Variants of a nanobody against a DUF2283 protein

The target is a bacterial DUF2283 domain-containing protein.

Target sequence: MKFTYDPEADAAYFRLSKTRPQAAVEVREGVILHVTEHDKIVGIEILDAKSRLPIPALMKSPVADGAHSH

Starting nanobody, numbered sequentially along the chain: QVQLVESGGGLVQAGGSLRLSCAASGRYSSVYPFGWYRQAPGKQRELVAAINHRGGTVYGDFVKGRFTISRGNAKNTVYLQMNSLSVEDTAVYYCAALPHAWRDVEELLRLPFWYWGQGTQVTVSS

Every structure described here, and every gain, loss or lack of change in binding, is computed rather than measured.

Mutant 1. The starting nanobody, our first reference, receives Y28→R and A101→Q. In CDR1, Y28 lies against target E29, G30, L47 and D48, hydrogen-bonding to the last; in CDR3, the A101 backbone bonds to target E45. The prediction is a worse binder. No reliable bound structure emerges, and neither mutation can be blamed alone.

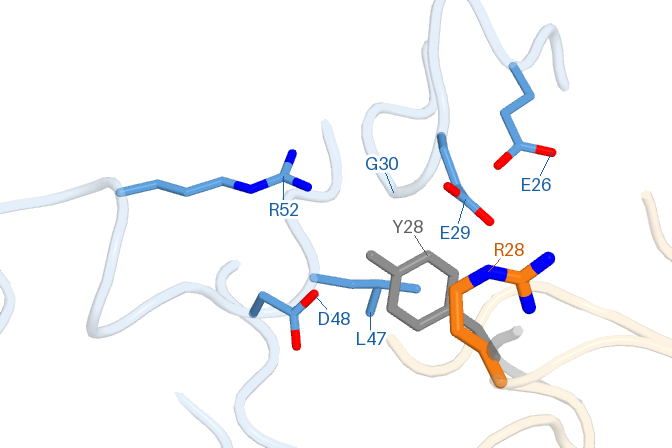
Y28→R overlaid on the earlier pose near target E29, L47 and D48, with the old side chain gray, the new one orange and target residues blue. Only one of the repeated predictions is pictured each time, with dashes for its possible hydrogen bonds; the text follows the consensus of the predictions, so the two can differ.

Mutant 2. W114→Q replaces a CDR3 tryptophan that covers target P21 through A24 and bonds to the Q22 backbone. Binding is expected to increase, and this mutant becomes the reference. Glutamine meets target V25 and E26, hydrogen-bonding to the E26 backbone, while binder Y32 also gains a bond to E26. A slim amide may suit this strand better than a bulky ring, although a few contacts elsewhere are lost.

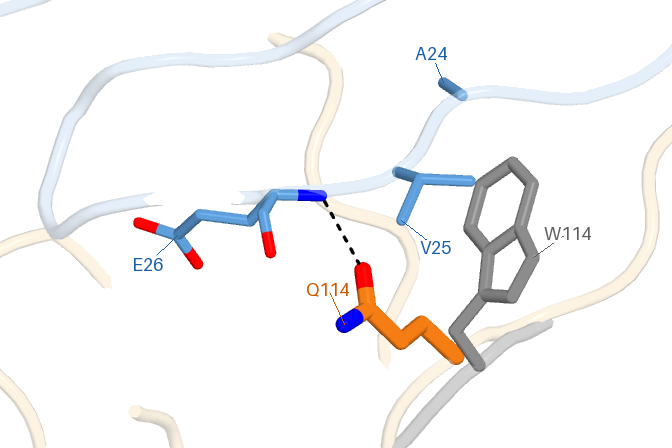
W114→Q beside target A24, V25 and E26, with the old binder overlaid on the new pose.

Mutant 3. L98→P and R103→L alter CDR3, where L98 grazes target A24 and R103 rests on target P21. The nanobody ends up a far weaker binder in the prediction. Its placement is uncertain; proline may distort the loop, but its effect is not isolated.

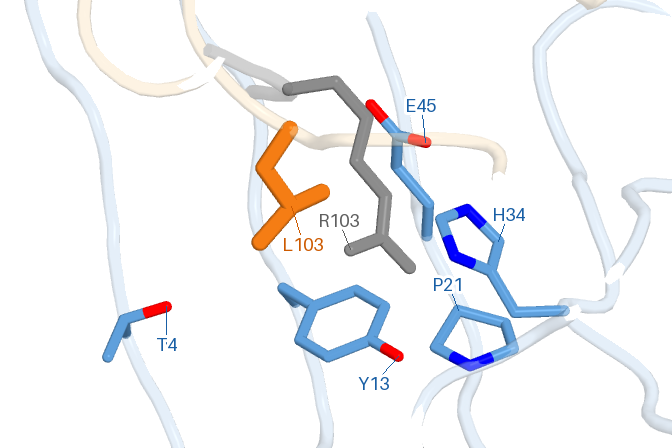
R103→L near target Y13, P21 and H34.

Mutant 4. Y115→L replaces a CDR3 tyrosine that lies against target E26 and hydrogen-bonds to it. If we introduce it, we see much looser predicted binding. No dependable pose results, but leucine has neither ring nor hydroxyl, suggesting that one or both matter beside this glutamate.

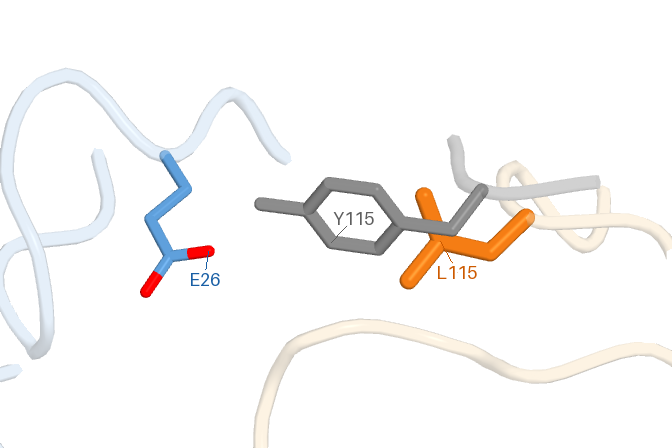
Y115→L beside target E26.

Mutant 5. H53→R changes a CDR2 histidine that only brushes target D6 and A9. Following this mutation, the modelled complex shows improved binding and becomes the reference. Arginine forms salt bridges with target D6 and E8 and contacts A9. Its reach and positive charge probably suit this acidic patch.

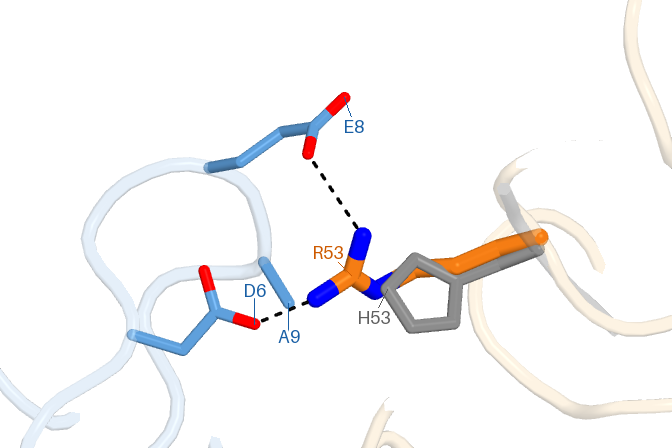
H53→R beside target D6, E8 and A9.

Mutant 6. R27→Y replaces a CDR1 arginine that touches target E29 and forms a salt bridge with D48. The computed result is a far worse binder. Tyrosine cannot be placed reliably, but losing a positive charge beside two acidic residues is a plausible cause.

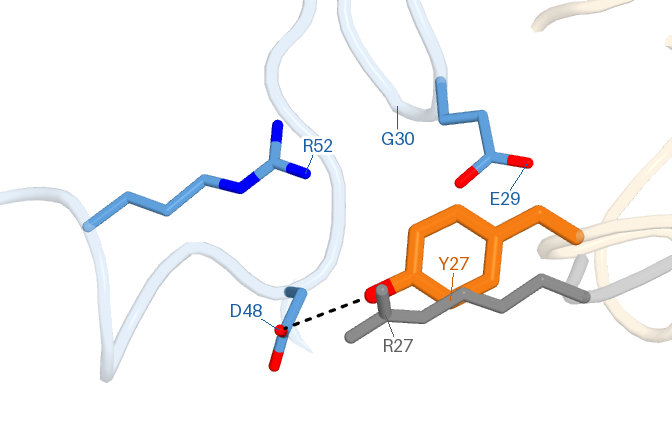
R27→Y near target E29 and D48.

Mutant 7. R110→Q accompanies Y115→N. In CDR3, R110 lies against target R20, despite their like charges, and bonds to the P21 backbone; Y115 bonds to target E26. Binding is expected to decrease sharply, with no trustworthy pose. Losing Y115 could suffice, as mutant 4 suggests, so the effect of relieving the charge repulsion remains unknown.

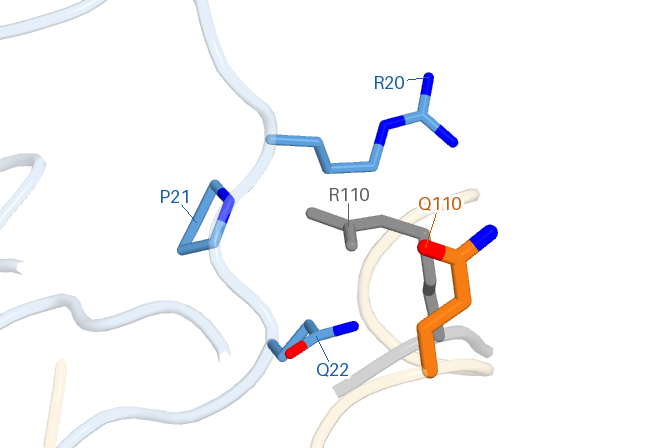
R110→Q near target R20, P21 and Q22.

Mutant 8. H100→S and W102→L shrink two CDR3 residues: H100 bonds to target E45, and W102 covers target T4, Y5 and D6. Swapping them in gives a stronger predicted binder and a new reference. Serine keeps the E45 bond, while leucine settles against target A11, Y13 and E45. Smaller side chains may fit these strands better, though the gain belongs to the pair.

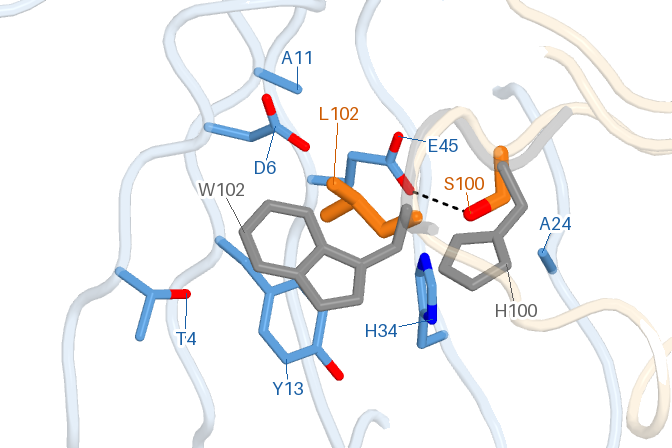
H100→S and W102→L near target D6, A11, Y13 and E45.

Mutant 9. F34→M is paired with Q114→A. Binder F34 has no lasting target contact, whereas Q114 touches target V25 and bonds to the E26 backbone. Predicted binding holds about steady, and the reference stays. M34 makes no lasting contact either, and A114 only skims target A24. New contacts from binder Q1, Y32 and P99 may offset the lost bond, or removing tryptophan may have mattered more in mutant 2 than adding glutamine.

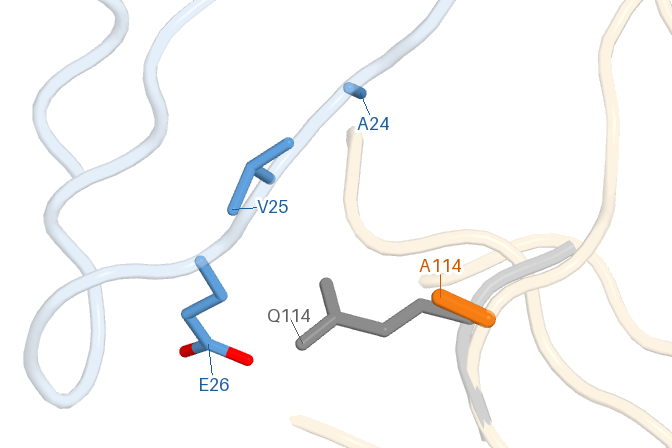
Q114→A beside target A24, V25 and E26.

Mutant 10. R53→K and Y115→F alter the residues that respectively bridge to target D6 and E8 and bond to target E26. The modelled complex shows impaired binding. Lysine retains only the contact with target A9, and phenylalanine touches E26 without a hydrogen bond. Either loss of polar contact could explain the decline.

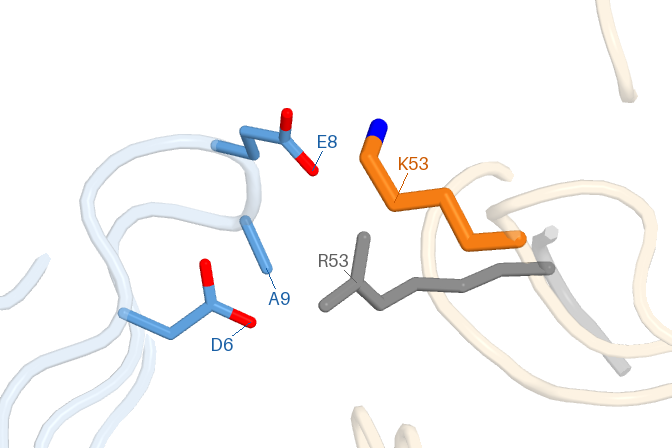
R53→K beside target D6, E8 and A9.

Mutant 11. R103→H replaces an arginine that now hydrogen-bonds to target H34. The prediction is essentially no change in binding, and the reference stays. Histidine finds no stable partner, suggesting that the bond contributes little.

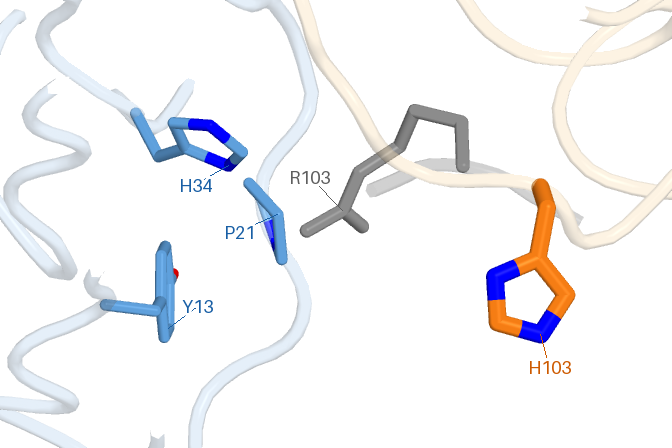
R103→H near target Y13, P21 and H34.

Mutant 12. Y28→H comes with R103→F. Y28 contacts target E29, G30 and L47 and bonds to D48 and R52; R103 bonds to target H34. Binding is expected to increase, making this the reference. H28 bonds to target E29 and D48 while still touching L47, and F103 rests against target P21, A24 and H34. Either the rearranged hydrogen bonds or the added nonpolar contact could help.

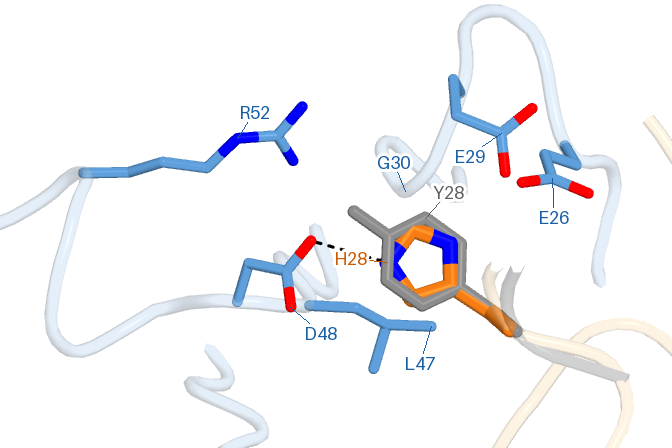
Y28→H near target E29, L47, D48 and R52.

Mutant 13. D104→L changes a CDR3 residue with no persistent target contact. The nanobody is predicted to bind much like the reference, which is retained. Leucine also fails to engage the target, probably explaining the tolerance.

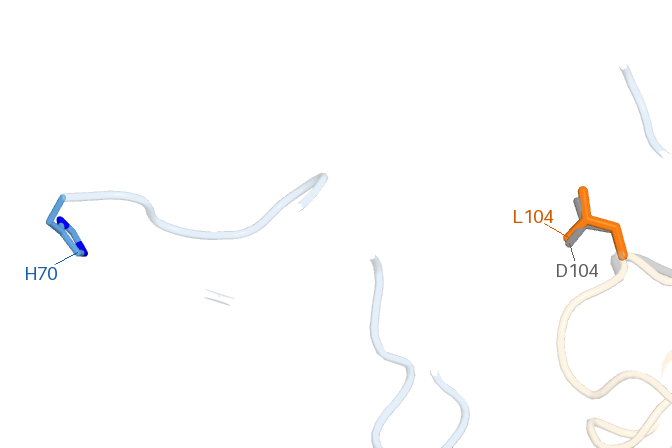
D104→L with target H70.

Mutant 14. A101→H is combined with F103→Y. The A101 backbone bonds to target E45, and F103 touches target P21, A24 and H34. With both introduced, we see looser predicted binding. H101 adds hydrogen bonds to target D6 and E45, while Y103 bonds to H34 but leaves A24. These contacts do not readily explain the decline.

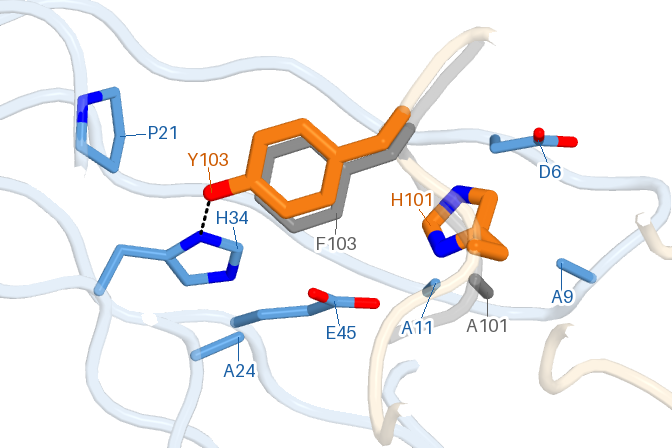
A101→H and F103→Y near target D6, P21, H34 and E45.

Mutant 15. F103→S removes the ring lying on target P21, A24 and H34. The modelled complex shows roughly unchanged binding, and the reference stays. Serine makes no steady contact, but binder L102 gains contacts and E106 replaces E107 in a salt bridge with target R20. The ring thus seems dispensable, hinting that H28 matters more in mutant 12.

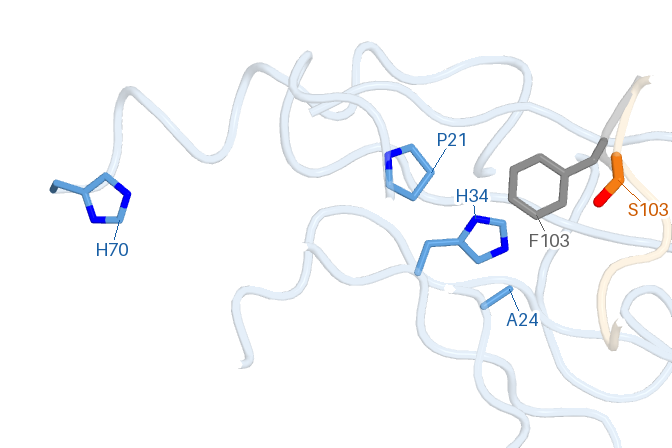
F103→S near target P21, A24 and H34.

Mutant 16. P99→W and E107→Y alter CDR3, where P99 sits against target V25 and E26 and E107 forms a salt bridge with target R20. The prediction is a far worse binder. Tryptophan touches only E26, tyrosine meets R20 without a complementary charge, and binder Q1 and H28 lose contacts. Crowding, the lost salt bridge or both may be responsible.

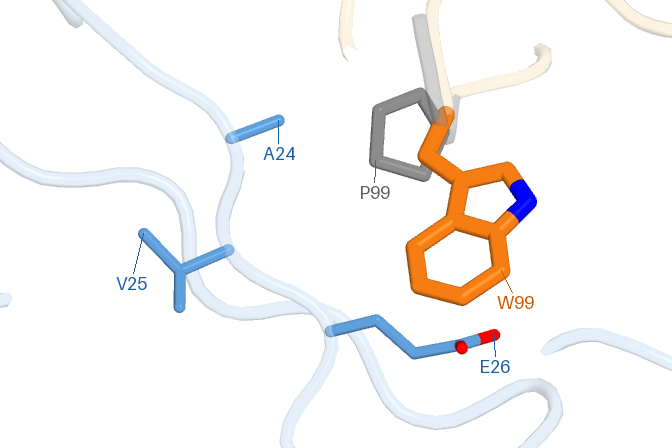
P99→W beside target A24, V25 and E26.

Mutant 17. P99→W, replacing the proline on target V25 and E26, now accompanies D104→N, at a position without steady contact. Binding is expected to decrease greatly, and no convincing pose emerges. Since position 104 tolerates leucine, tryptophan is the likelier cause, perhaps through its bulk or the loss of proline's rigidity.

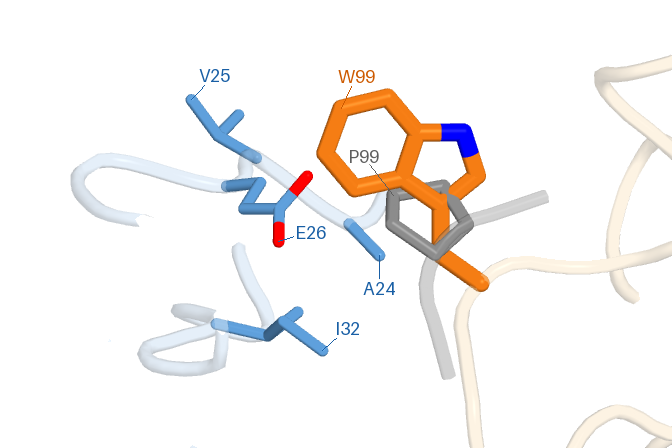
P99→W near target V25, E26 and I32.

Mutant 12 ranks highest in the series and is predicted to bind far better than the start, with a confidently modelled interface. It carries Y28→H, H53→R, H100→S, W102→L, R103→F and W114→Q.

Final sequence: QVQLVESGGGLVQAGGSLRLSCAASGRHSSVYPFGWYRQAPGKQRELVAAINRRGGTVYGDFVKGRFTISRGNAKNTVYLQMNSLSVEDTAVYYCAALPSALFDVEELLRLPFQYWGQGTQVTVSS

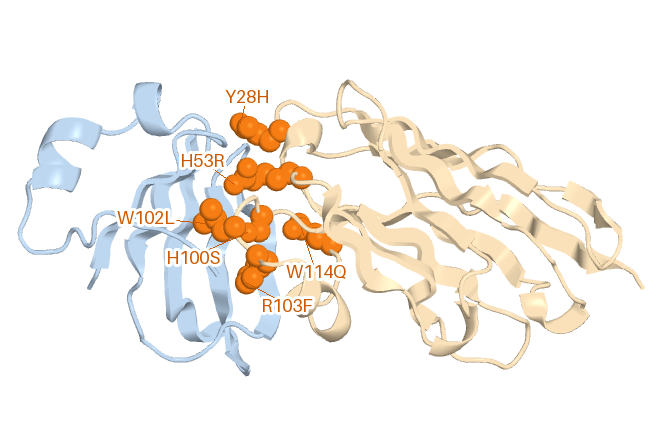
The final complex, with the target pale blue, the binder pale orange and side chains that differ from the start as orange spheres.

Against this target, the predictions favor positive charges and hydrogen-bond donors facing the acidic residues. Binder R53 and R54 pair with target D6 and E8, binder R27 and H28 engage target E29 and D48, and binder Y32 and Y115 bond to target E26. Along the target's strands, they favor modestly sized CDR3 side chains: proline at 99, alanine at 101, serine at 100 together with leucine at 102, and glutamine or perhaps alanine at 114. Binder positions 103 and 104 are more permissive. The predictions argue against tryptophan at 99 or 114, against giving up R27 or Y115, and against assuming that extra hydrogen bonds alone make a better design.